Editing a nanobody against a Nitrospira surface-adhesin protein E-like domain

The starting design was a 114-residue nanobody set against a largely β-strand surface of a surface-adhesin protein E-like domain-containing protein from an unclassified Nitrospira. Every structure and binding outcome described here was computed, and nothing was measured.

Target sequence: MSFSIRFCRRWPVACGSLFIALLVLSTSPASAEWVEVGTTDEATVYADPATIQRKGDTVKMWHLHNFKTAQTVLKKSYLSSRSQDEYDCTEDRHRARASTSFSGSMGSGKVRSSYSIKGKWEPVPLGTVTHSLWKVACEKQ

Starting nanobody: QVQLVESGGGLVQAGGSLRLSCAASGSIRYPRVMGWYRQAPGKQRELVAAIDYNGETDYADSVKGRFTLSRDNAKNTVYLQMNSLKPEDTAVYYCNVDTYTDYWGQGTQVTVSS

Numbering runs sequentially along each chain and follows no antibody scheme. In CDR1, Arg29 lay against target His94 and hydrogen-bonded to Thr130, Tyr30 rested on the target's strands, Arg32 hydrogen-bonded to target Tyr78, and Val33 touched target Val73 and Leu74. In CDR2, Asp52 met target Leu74, Tyr53 covered target Tyr115 and Ile117, and Asn54 bonded to the backbone of target Ser114. Glu56 and Asp58 formed salt bridges with target Lys76 and Lys75, respectively. CDR3 placed Tyr100 against target Phe67, with a hydrogen bond to Ser81. Each round edited the best design so far, called the reference, and was compared with it.

1. The edit was Thr101 to Glu, at a CDR3 position with no steady target contact. The predicted outcome for binding was essentially no change, and the starting design remained the reference. The glutamate sat near the like charge of target Glu42, while binder Tyr100 gained a hydrogen bond to target Ser99. Any repulsion was apparently small or offset.

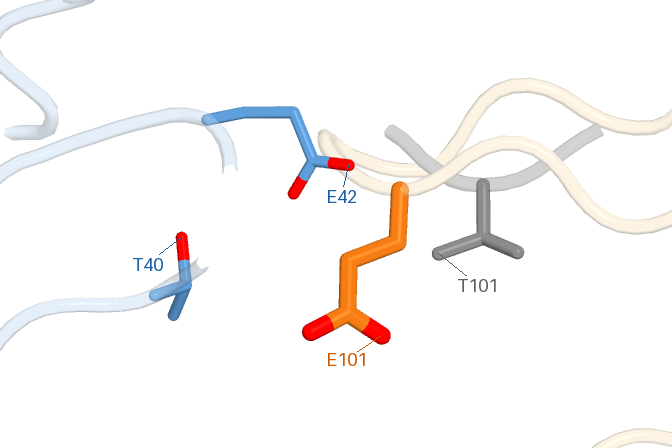
Thr101 to Glu beside target Thr40 and Glu42, with the old side chain gray, the new one orange and target residues blue. Dashes in these pictures mark polar contacts in a single prediction; some don't hold up in repeat predictions, and the text doesn't count them.

2. Two CDR1 edits came together, Ser27 to Lys and Tyr30 to Val. Ser27 only grazed target Glu122, whereas Tyr30 lay across target Ser83, Ala96, Ser99 and Ile117 and hydrogen-bonded to Asp85. The predicted verdict was an impaired binder, and both edits were dropped. The variant could not be placed confidently on the target. Valine may be too small to cover what the ring had covered, though the lysine could also have contributed.

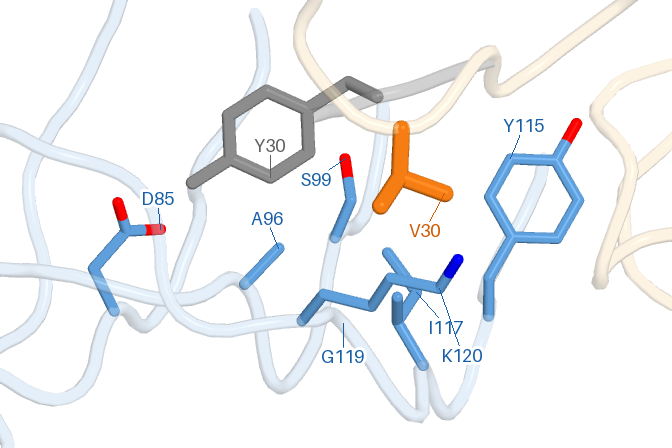
Tyr30 to Val, with target Asp85, Ala96, Ser99, Tyr115 and Ile117 among the residues drawn.

3. Asp58 to Asn altered the CDR2 residue that leaned on target Lys75 and formed a salt bridge with it. Introducing the amide was predicted to lower binding, so Asp58 stayed. No reliable pose emerged. Asparagine is about the size of aspartate but neutral, which suggests that negative charge mattered beside this lysine-bearing stretch of the target.

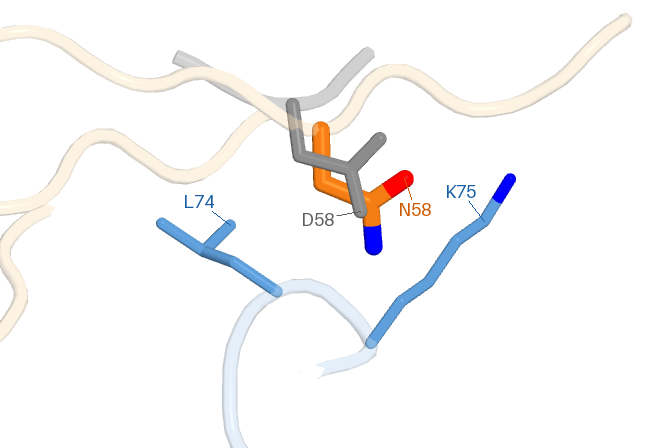
Asp58 to Asn next to target Leu74 and Lys75.

4. Asp102 to Gln changed a CDR3 residue that had no consistent contact with the target. Applied to this binder, the edit was predicted to be beneficial, and the variant became the reference. The glutamine made no steady contact either, so the contacts did not explain the gain. An indirect effect on the loop's conformation or charge was possible.

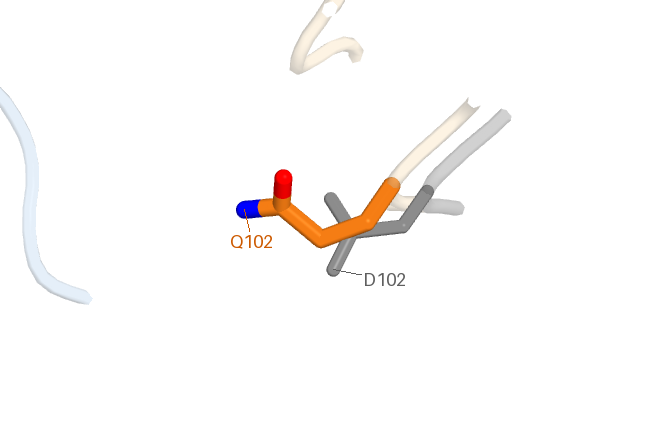
Asp102 to Gln, with no target residue close enough to be drawn.

5. Thr101 to Gly removed a CDR3 side chain that, in the current reference, just brushed target Glu42. The computed outcome was a decline in binding, and the threonine was kept. Glycine still skimmed Glu42, but binder Glu56 lost its salt bridge to target Lys76, and the backbone of framework Ala74 gained a hydrogen bond to target Lys120. Since glutamate had been tolerated here, glycine's extra flexibility may have loosened the loop and shifted the pose.

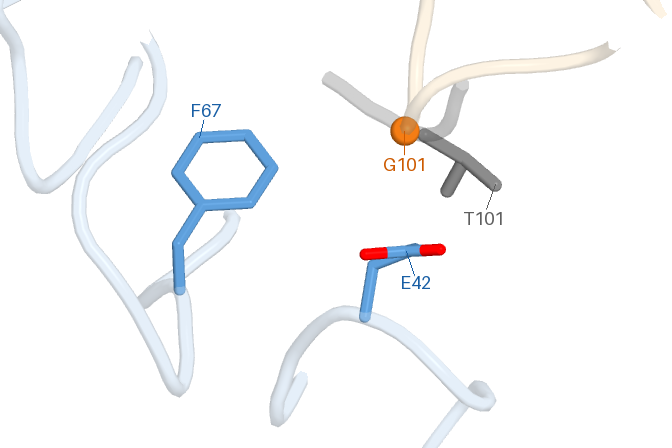
Thr101 to Gly near target Glu42 and Phe67, with the old binder laid onto the new pose.

6. Asn54 to Asp changed a CDR2 residue that hydrogen-bonded to the backbone of target Ser114 and rested against Tyr115. The prediction was a severely impaired binder, and the reference stood. The complex had no dependable model. Asparagine can donate a hydrogen bond through its side chain and aspartate ordinarily cannot, so the edit may have set a carboxylate against a backbone carbonyl that needed a donor.

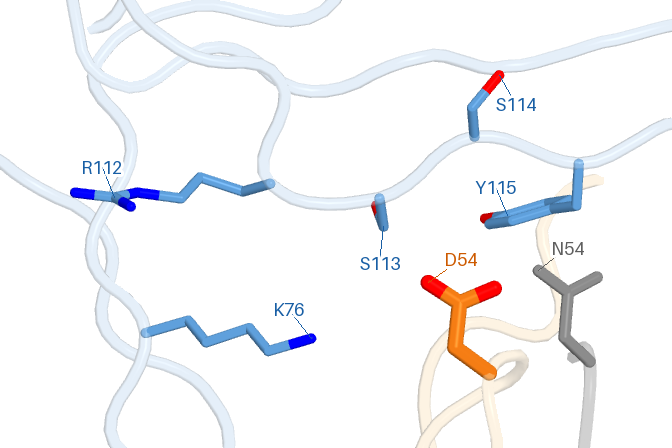
Asn54 to Asp alongside target Lys76, Arg112, Ser113, Ser114 and Tyr115.

7. Tyr30 to Phe took the hydroxyl off the CDR1 ring that covered target Ser83, Ala96, Ser99 and Ile117 and bonded to Asp85. This was predicted to raise binding, and Phe30 joined Gln102 in the new reference. The ring now lay on target Ser99, Tyr115 and Ile117, without the bond to Asp85. Together with the valine variant, this suggested that the site valued aromatic bulk, and that losing the hydroxyl let the ring settle toward more hydrophobic neighbours.

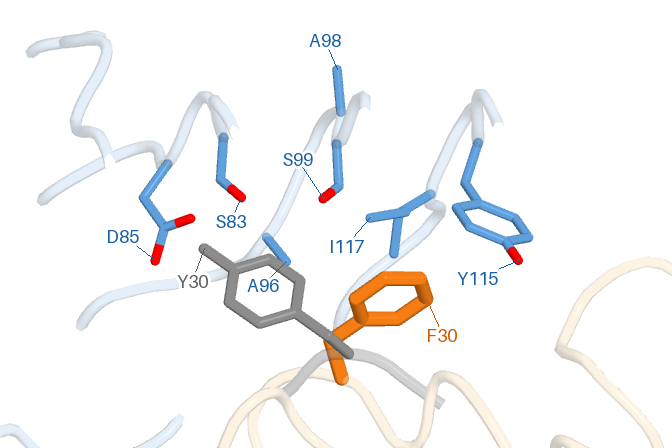
Tyr30 to Phe among target Ser83, Asp85, Ala96, Ser99, Tyr115 and Ile117.

8. Arg29 to Leu in CDR1 was paired with Tyr100 to Asp in CDR3. In the reference, Arg29 formed a salt bridge with target Asp85 and lay along His94 and Ala96, while Tyr100 contacted target Phe67 and Ser81 and hydrogen-bonded to Ser99. The pair was predicted to be strongly detrimental and was discarded. It yielded no trustworthy pose. Leucine cannot form the salt bridge and aspartate cannot supply an aromatic face, so either loss, or both, could have been responsible.

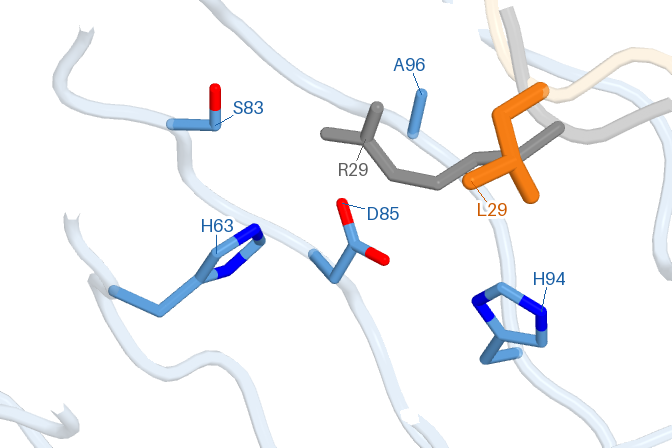
Arg29 to Leu near target His63, Ser83, Asp85, His94 and Ala96.

9. The edits were Arg32 to Trp in CDR1 and Asp98 to Leu in CDR3. Arg32 hydrogen-bonded to target Tyr78, and Asp98 made only glancing contact with target Val73. The modelled outcome was a steep decline in binding, and neither was retained. The binder's placement was too uncertain to read contacts from. A rigid indole may have fitted poorly where a flexible polar chain had been, but its effect could not be separated from the leucine's.

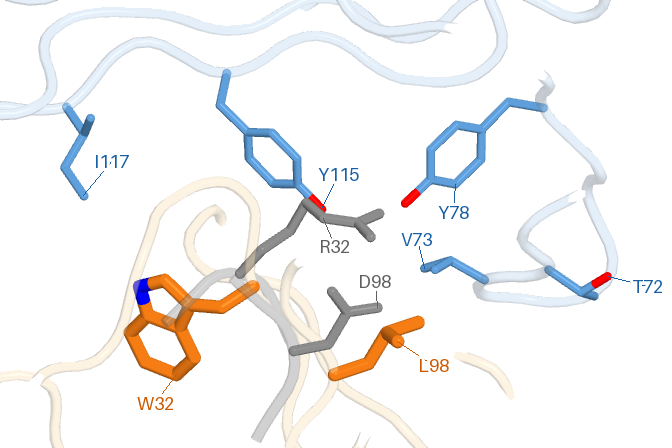
Arg32 to Trp and Asp98 to Leu, with target Thr72, Val73, Tyr78, Tyr115 and Ile117.

10. Asp52 to Gly came with Gln102 to Met. Asp52, in CDR2, sat against target Leu74 and Tyr115 and hydrogen-bonded to the latter, while Gln102 had no steady partner. The computed verdict was a much poorer binder, leaving the reference unchanged. Gly52 scarcely reached Leu74, and Met102 found no regular contact. Binder Asn54 lost its packing on target Tyr115 and Arg29 came off target Ala96, although Phe30 picked up target Ala96 and Ser83. A weaker hold on Tyr115 was a plausible cause, but position 102 had already mattered without steady contacts, so the methionine could not be excused.

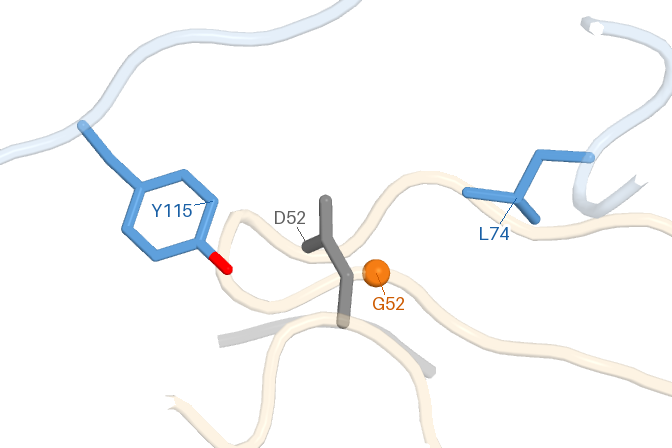
Asp52 to Gly beside target Leu74 and Tyr115.

11. Ser27 to Gly and Val33 to Tyr were both in CDR1. The serine lightly touched target Glu122 and Pro123, and the valine rested on target Val73. Introducing the two was predicted to lower binding, and the variant was set aside. Gly27 still grazed Glu122, and Tyr33 contacted both Val73 and Leu74. That added packing did not account for the decline. The larger ring may have crowded the interface, though it was not tested alone.

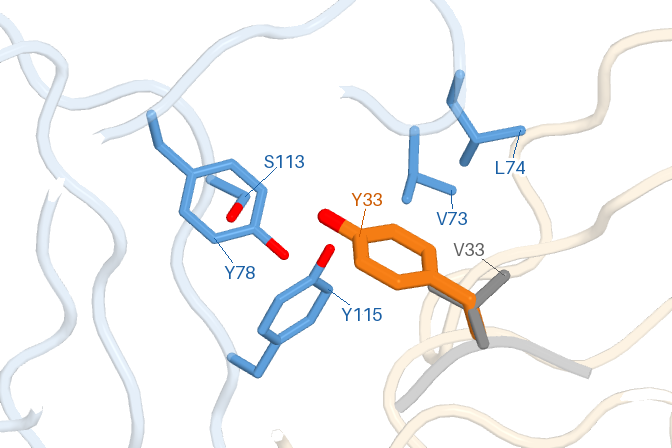
Val33 to Tyr with target Val73, Leu74, Tyr78, Ser113 and Tyr115.

12. Ile28 to Ala in CDR1 accompanied Tyr100 to Phe in CDR3. Ile28 was in marginal contact with target Glu122, and Tyr100 lay on target Phe67 and Ser81 with its hydrogen bond to Ser99. The combination was predicted to be roughly neutral for binding and was not carried forward. Ala28 stayed at the fringe, while Phe100 kept the packing and gave up the hydrogen bond. The ring therefore seemed to matter more than its hydroxyl.

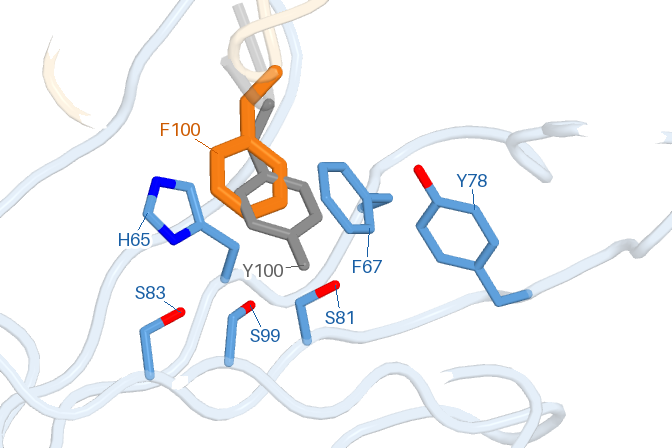
Tyr100 to Phe among target His65, Phe67, Tyr78, Ser81, Ser83 and Ser99.

13. Asp58 to His in CDR2 was combined with Tyr100 to Lys in CDR3. Asp58 held the salt bridge to target Lys75, and Tyr100 contacted target Phe67, Ser81 and Ser99. The predicted outcome was a large decline in binding, and both were rejected. No convincing pose was found. The result fitted a need for an acid at 58 and a ring at 100, without showing how much each loss cost.

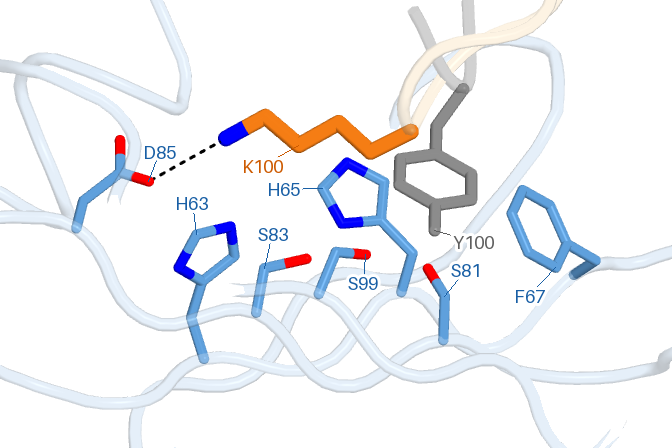
Tyr100 to Lys, with target His65, Phe67, Ser81, Asp85 and Ser99 among the residues drawn.

14. Ser27 to Gly in CDR1 was tried with Asp98 to Tyr in CDR3. Both old residues were marginal, the serine near target Glu122 and Pro123 and the aspartate near target Val73. The predicted verdict was an improved binder, and both edits entered the reference. Gly27 remained peripheral, whereas Tyr98 packed against target Val73 and hydrogen-bonded to Gln71 and Tyr78. Binder Arg32 switched its hydrogen bond from target Tyr78 to Ser99, Tyr100 gained contact with target His65, and Thr101 bonded to target Glu42. Tyrosine offers both packing and a polar tip, which leucine lacked in round 9. That could explain the gain, although a contribution from the glycine was not excluded.

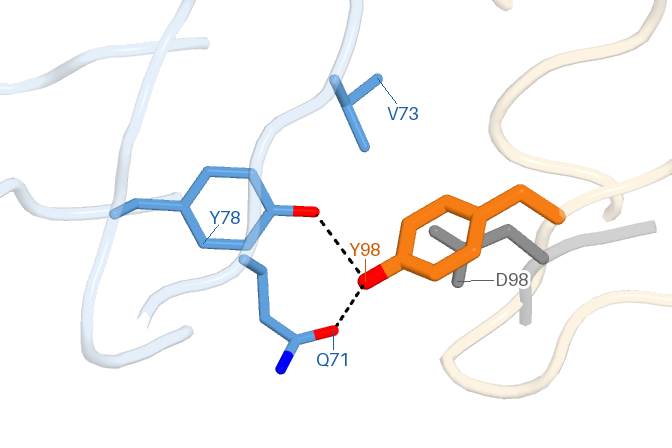
Asp98 to Tyr beside target Gln71, Val73 and Tyr78.

15. The edits were Pro31 to Ile in CDR1 and Asp58 to Glu in CDR2. Pro31 had no steady target contact, and Asp58 was salt-bridged to target Lys75. Introducing them was predicted to raise binding, and this variant became the reference. Ile31 made no regular contact, Glu58 lay against target Leu74 and Lys75 without the salt bridge, and binder Phe30 lost its contact with target Ser99. Unlike asparagine or histidine, glutamate kept the negative charge, so a nearby acid may have mattered more than one particular ion pair. Its longer chain may have helped packing, or replacing the proline may have relaxed CDR1.

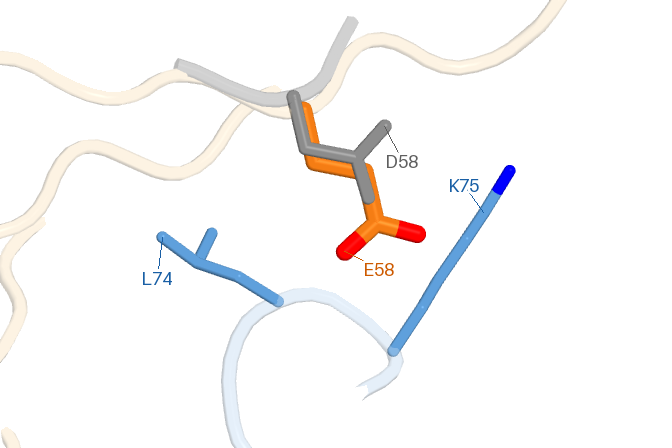
Asp58 to Glu next to target Leu74 and Lys75.

The best design overall came from round 15 and carried Ser27 to Gly, Tyr30 to Phe, Pro31 to Ile, Asp58 to Glu, Asp98 to Tyr and Asp102 to Gln. It was predicted to bind far better than the start, with a confidently modelled interface.

Final nanobody: QVQLVESGGGLVQAGGSLRLSCAASGGIRFIRVMGWYRQAPGKQRELVAAIDYNGETEYADSVKGRFTLSRDNAKNTVYLQMNSLKPEDTAVYYCNVYTYTQYWGQGTQVTVSS

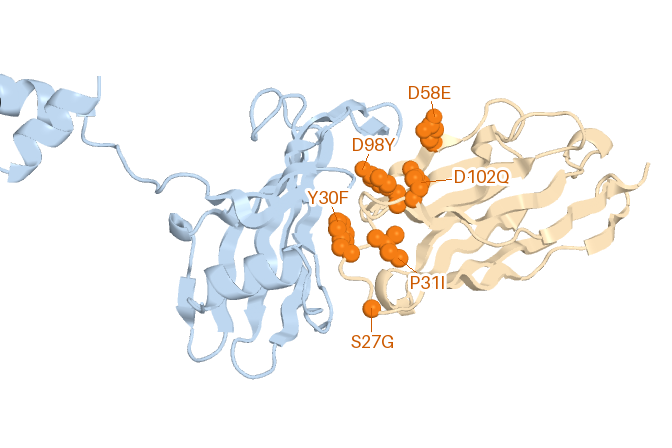
The whole final complex, with the target pale blue, the binder pale orange and the side chains that differ from the start as orange spheres.

Against this target, the predictions favored aromatic side chains on the strands: Phe30 on target Tyr115 and Ile117, beside the unedited Tyr53, and Tyr or Phe at 100 against target Phe67. The best design also had Tyr98 reaching target Gln71, Val73 and Tyr78. Around these rings, the models favored Asn54 for the backbone of target Ser114 and an acid at 58 near target Lys75, with Glu56 paired to target Lys76. Arg29 at target Asp85, Arg32 at target Ser99, a compact Val33 at target Val73 and Asp52 at target Tyr115 looked worth keeping, though each was replaced only alongside another edit. Gln was preferred to Asp at 102 for reasons the contacts left open.

The clearest things to avoid, according to the predictions, were Asp at 54, loss of the charge at 58 and Gly at 101. Paired edits also argued, less directly, against a small residue at 30 or 52, a charged one at 100 and a bulky ring at 32 or 33.